# Mutating a nanobody against a DUF2087 domain

## The starting design

The target is a DUF2087 domain-containing protein from a Bacillota bacterium, and the binder is a 122-residue nanobody. All structures and effects on binding described here come from computation, not experiment.

Target sequence: MEKKEKVLQTFMPGGQVKAWPAKLSKQLVILDELARDFELGISYEEKEVNDIIANRYEDYCLVRRMFVDLGFMRRENGVYQLLPEQNWPTYVGEE

Starting nanobody: QVQLQESGGGLVQAGGSLRLSCAASGNNFVILTMGWYRQAPGKEREFVASIIGEIIPKYADSVKGRFTISRDNAKNTVYLQMNSLKPEDTAVYYCAVVTLRDDGSLESTTYWGQGTQVTVSS

Residues are numbered sequentially along each chain, without an antibody numbering scheme.

All three binding loops (CDRs) meet the target. In CDR1, N28 and F29 form backbone hydrogen bonds with V92 on a target strand, V30 nestles among target L24, L28 and Y91, and L32 rests on target L70. In CDR2, E54, I55 and I56 gather around target N87. In CDR3, D102 hydrogen-bonds to target L24, S25 and Y91, while L100 and L106 lean on target L24 and M66, respectively.

Each mutant is built on, and compared with, the baseline: the best design up to that point. Mutated residues always belong to the nanobody.

## I52->G

I52, in CDR2, only grazes target G71 and N87. Replacing it with glycine lowers predicted affinity, and the baseline stays. The mutant has no reliable placement on the target. Such light contacts hardly explain this, though glycine may loosen the loop.

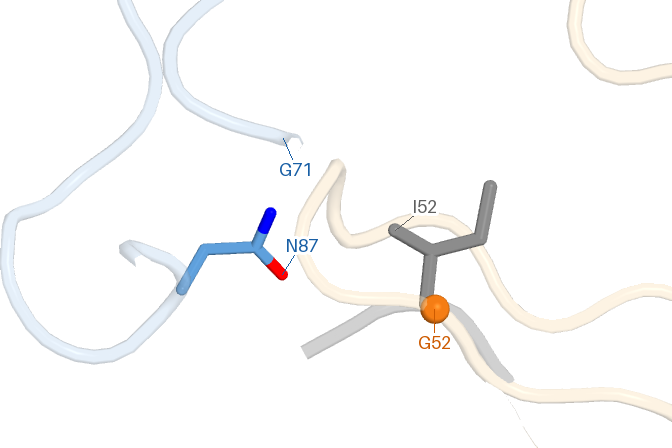
I52->G near target G71 and N87, with the mutant laid onto the baseline pose (old side chain gray, new orange, target residues blue). Dashes in these pictures mark polar contacts in a single prediction; the text counts only contacts that most of the models share.

## S105->P

S105, in CDR3, has no lasting contact with the target. With proline here, the mutant ranks higher and becomes the baseline.

P105 is also out of contact, but the loop's interactions shift. D102 gains a backbone-to-backbone hydrogen bond with target L24, while losing its packing against that residue and its hydrogen bond to target Y91. L106 leaves target M66. Proline restricts backbone rotation, so it may favor a useful loop shape.

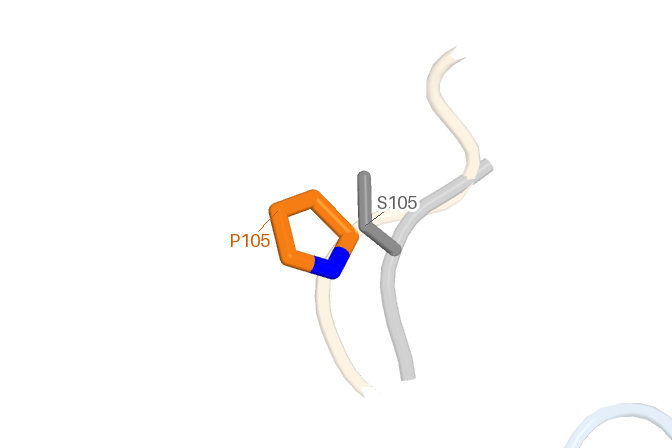
S105->P, with no target residue near enough to draw.

## F29->Y, I52->G, V98->A and R101->E

F29 lies against target V92 and bonds to its backbone. I52 and R101 brush target N87 and L24, respectively, and V98 makes no consistent contact. Predicted affinity rises sharply, and all four mutations enter the baseline.

The mutated positions keep much the same contacts. The changes are nearby in CDR2: E54 forms a salt bridge with target R74, I55 reaches target Q81, and I56 leaves target L83. No single mutation can be credited. I52->G was unfavorable alone, so either its effect depends on context or the others outweigh it.

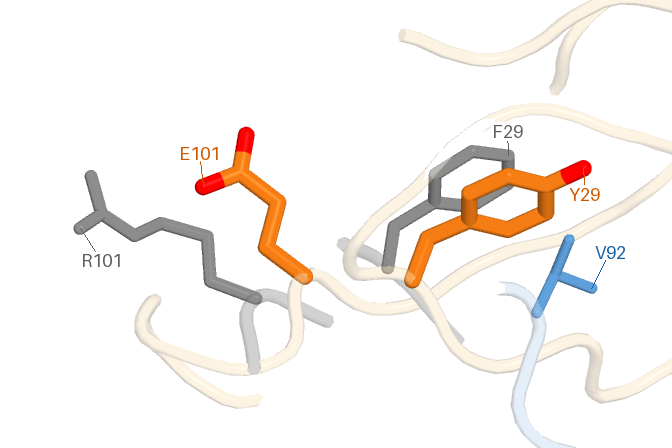
F29->Y and R101->E, with target V92.

## I55->G

I55 in CDR2 now lies across target R74, Q81 and L83. Glycine in its place is computed to be strongly unfavorable, and no convincing pose emerges. The mutation probably costs nonpolar contact, loop rigidity or both.

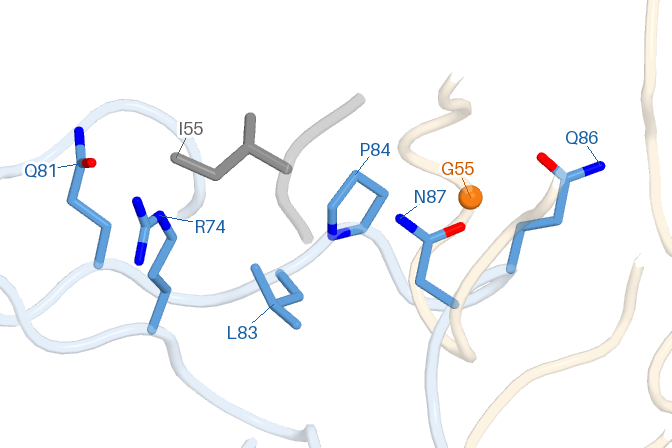
I55->G laid onto the baseline pose, with target R74, Q81, L83, P84, Q86 and N87.

## Y29->F, G52->F, I55->G and P105->S

Y29 sits against target V92, G52 skims target N87, I55 covers target R74, Q81 and L83, and P105 is clear of the target. This mutant ranks far lower.

F29 keeps the tyrosine's contacts and F52 meets target G71, but G55 is left with only a glancing contact to target N87. Nanobody I51 and framework R71 both lose hold of target Q86. I55->G was very costly alone and could account for much of the drop.

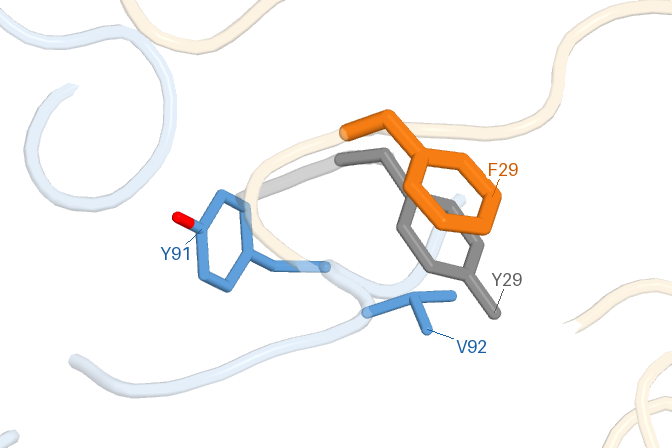
Y29->F beside target Y91 and V92.

## I51->V

I51, in CDR2, rests against target Q86. With valine, predicted binding is essentially unchanged, and the baseline keeps isoleucine.

V51 still reaches target Q86, suggesting that the extra carbon matters little. Elsewhere, nanobody N73 moves its hydrogen bond from the backbone of target Q86 to that of W88, and nanobody N27 leaves target G93.

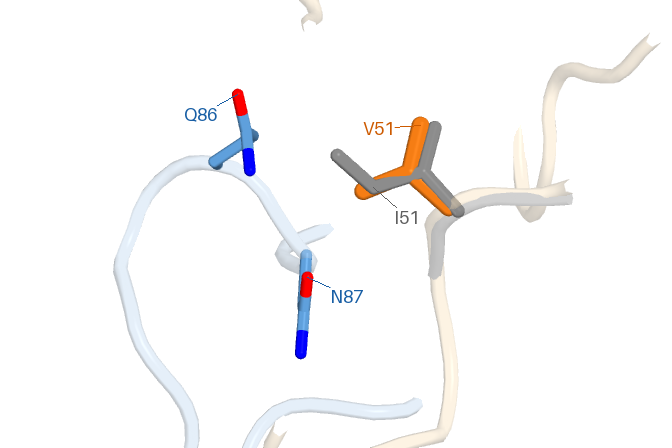
I51->V beside target Q86 and N87.

## I31->E

I31, in CDR1, shares a backbone hydrogen bond with target T90 and touches target V92. Predicted affinity falls steeply with glutamate, and the complex has no dependable pose.

Glutamate could in principle make the same backbone bond, so the side chain is the likely problem. It replaces a hydrophobic, strand-favoring residue with a charge that is costly to shield from water.

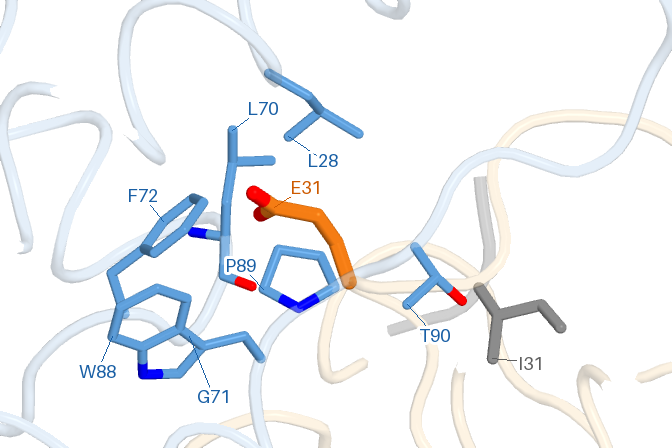
I31->E laid onto the baseline pose, among target L28, L70, G71, F72, W88, P89 and T90.

## L32->I, I51->Y, L100->P and L106->F

L32 contacts target L70, I51 contacts target Q86, and both L100 and L106 lean on target L24. Predicted binding is reduced, so none of these mutations is kept.

I32 stays on target L70, and Y51 adds packing and a hydrogen bond with target N87. P100 shifts to target L70, and F106 to target R65, M66 and D69. Meanwhile, nanobody V30 loses target Y91. The new contacts may not repay leaving target L24 and Y91, though the four effects cannot be separated.

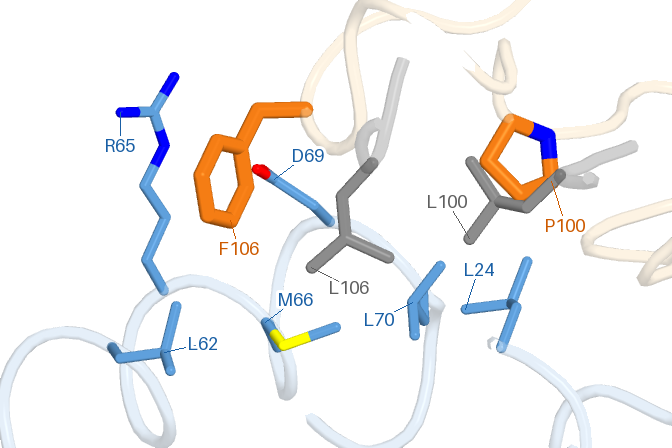
L106->F and L100->P, with the old binder laid onto the new pose near target L24, L62, R65, M66, D69 and L70.

## L32->Y, G53->F, E54->Y and D102->E

L32 rests on target L70, and G53 lightly meets target G71, L83 and N87. E54 pairs with target R74 and hydrogen-bonds to target N87. D102 bonds to target L24 and S25 and lies against target Y91. The combination is computed to be highly unfavorable.

No trustworthy pose results. The three aromatic rings may crowd the interface, or the longer glutamate may misplace its carboxylate, but this mutant cannot tell us which.

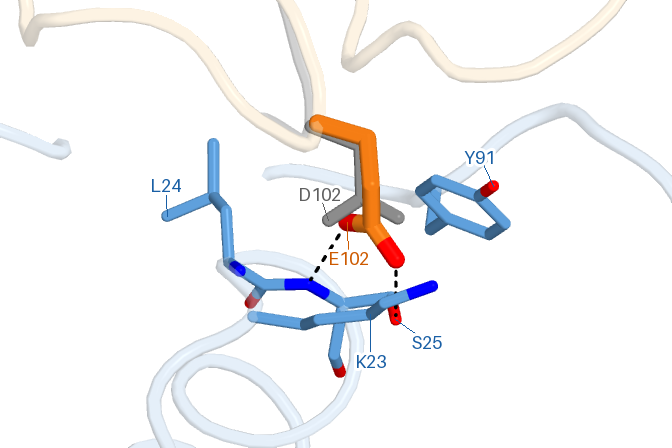
D102->E beside target K23, L24, S25 and Y91.

## G52->Y

G52 has only a faint contact with target N87. The tyrosine mutant ranks far below the baseline and cannot be placed with confidence. A bulky ring probably does not fit the CDR2 arrangement that this baseline adopts.

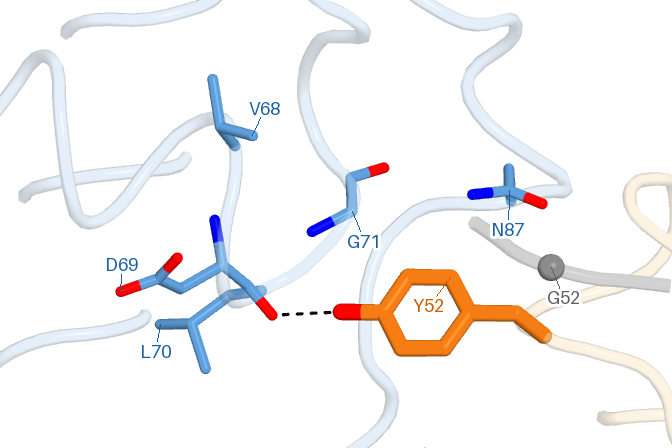
G52->Y near target V68, D69, L70, G71 and N87.

## V30->K

V30 sits in the hydrophobic patch formed by target L24, L28 and Y91. Lysine here greatly reduces predicted binding and leaves the pose uncertain. A compact nonpolar side chain suits such a patch, whereas lysine probably has too little room and no partner for its charge.

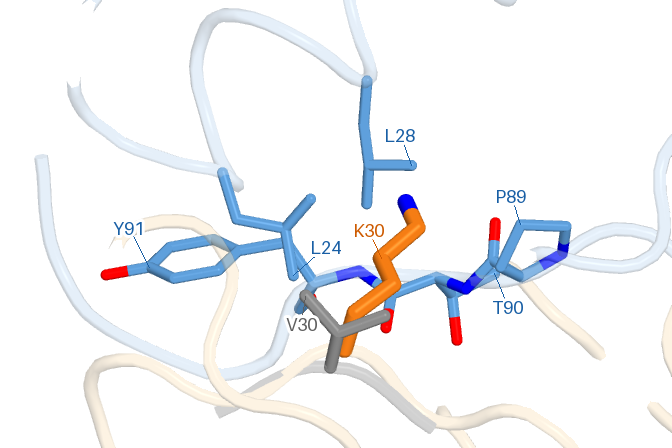
V30->K laid onto the baseline pose, among target L24, L28, P89, T90 and Y91.

## G52->L

Leucine now replaces G52, which just skims target N87. Predicted affinity drops a long way.

L52 touches target G71, and nanobody I55 gains contacts with target P84 and N87. However, V30 loses target L28, I31 loses its backbone bond to target T90, and I51 loses target Q86. Added bulk seems to push the nanobody out of position. Isoleucine outranked glycine in the starting design, so this preference for smallness appears specific to the current baseline.

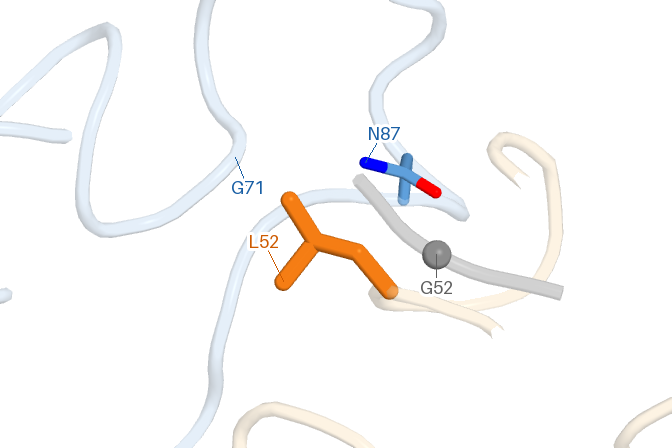
G52->L beside target G71 and N87.

## D102->Y

D102 hydrogen-bonds to the backbone of target L24 and S25 and to the serine's side chain. Swapping it for tyrosine is computed to be very unfavorable, with no clear pose.

These target residues lie at the start of a helix, where exposed backbone NH groups welcome a small, negatively charged acceptor. Tyrosine probably cannot cap the helix as aspartate does.

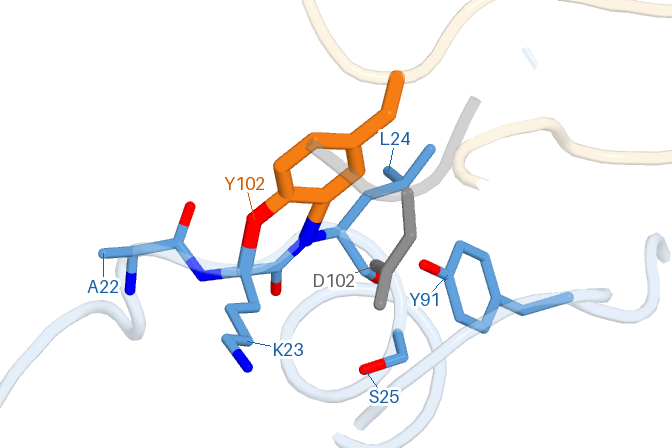
D102->Y near target A22, K23, L24, S25 and Y91.

## N28->E, I51->S, I55->H and D102->M

N28 hydrogen-bonds to target Y91 and V92, and I51 touches target Q86. I55 spans target R74, Q81 and L83, while D102 bonds to target L24 and S25. The mutant ranks much lower.

E28 preserves the asparagine's bonds, but S51 and H55 make only marginal contacts, and E54 loses its salt bridge to target R74. M102 lies against target L24, S25 and Y91 without hydrogen-bonding. This fits the helix-capping idea, although the other mutations may share the blame.

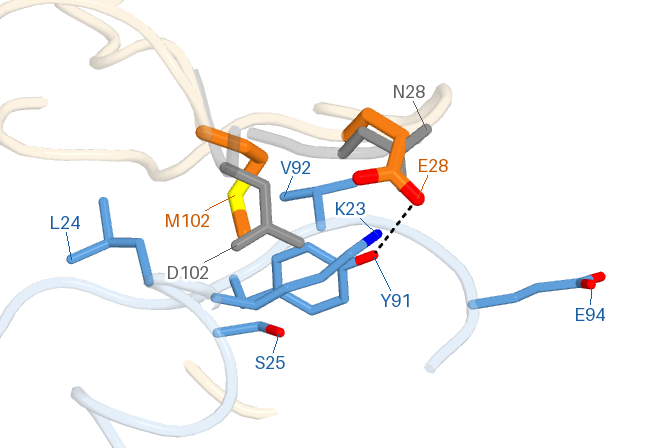
D102->M and N28->E, with target K23, L24, S25, Y91, V92 and E94.

## G26->A, L32->A, I55->V and D102->F

G26 brushes target V92 and G93, L32 meets target L70, I55 covers target R74, Q81 and L83, and D102 bonds to target L24 and S25. Predicted binding is severely reduced, and no pose is well supported.

Phenylalanine lacks aspartate's acceptors, and the similar D102->Y was very costly alone. Trimming L32 and I55 may add to the loss.

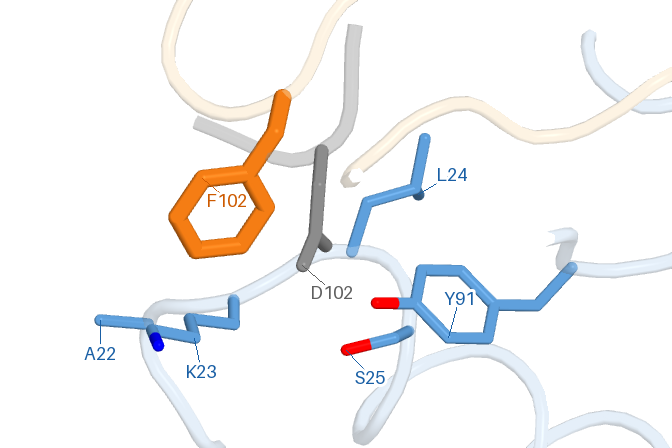
D102->F laid onto the baseline pose, near target A22, K23, L24, S25 and Y91.

## E107->D

E107, in CDR3, makes no persistent contact with the target. Shortening it to aspartate improves predicted binding, and this mutant becomes the baseline.

D107 also stays out of contact. In CDR2, G52 gains a backbone hydrogen bond to target N87, while E54 loses its salt bridge with target R74 and I55 leaves target Q81 and L83. These contacts do not readily explain the gain, and they show that the salt bridge and I55 packing are not essential in every pose.

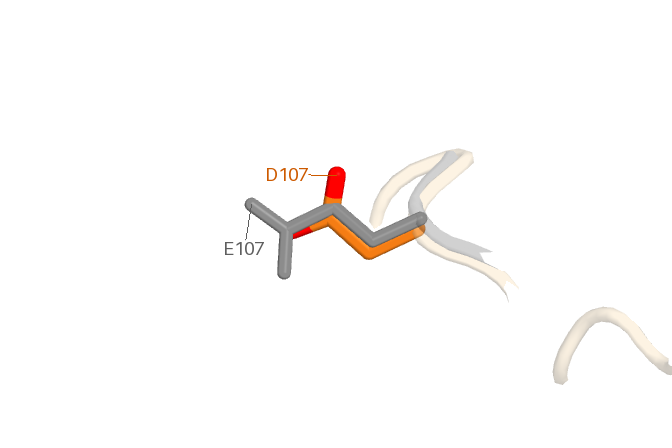
E107->D, with no target residue within drawing range.

## The final design

The best design carries F29->Y, I52->G, V98->A, R101->E, S105->P and E107->D. It ranks far higher than the start, and its interface is predicted with confidence.

Final nanobody: QVQLQESGGGLVQAGGSLRLSCAASGNNYVILTMGWYRQAPGKEREFVASIGGEIIPKYADSVKGRFTISRDNAKNTVYLQMNSLKPEDTAVYYCAVATLEDDGPLDSTTYWGQGTQVTVSS

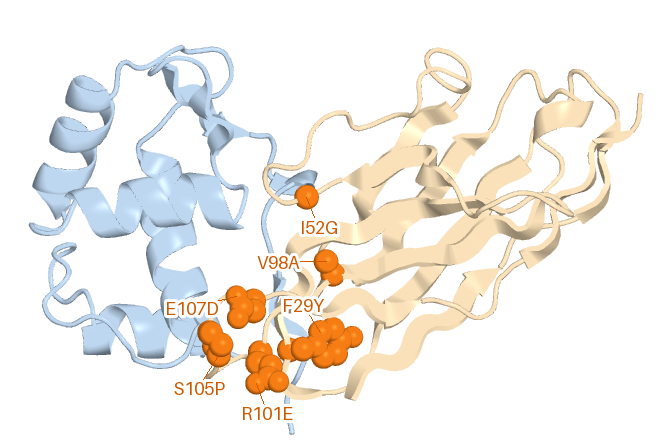
The final complex, with the target pale blue, the nanobody pale orange and the side chains that differ from the start as orange spheres.

## What this target wants from a binder

The predictions favor a CDR1 that pairs with the target strand from T90 to V92, through the backbones of N28, Y29 and I31. They favor nonpolar side chains at nanobody positions 30 and 31, with V30 in the target's L24, L28 and Y91 patch and L32 nearby on target L70.

In CDR3, they favor aspartate at 102 to cap the helix at target L24 and S25, although its other replacements were tested only in combination, apart from tyrosine. L100 and L106 cover target L24, and D103 forms a salt bridge with target K23. P105 and D107 help without touching the target, perhaps by shaping the loop.

In CDR2, the final model uses the backbones of G52 and G53 to bond with target N87. Isoleucine or valine serves at 51, and I56 meets target R74. Framework residues R71, N73 and N76 add hydrogen bonds along target E85 to T90. Nanobody E54 ends up near the like-charged target D69, a possible weak point.

The predictions argue against lysine at 30, glutamate at 31, glycine at 55, bulky replacements for D102 and, once the other favorable mutations are in place, large side chains at 52.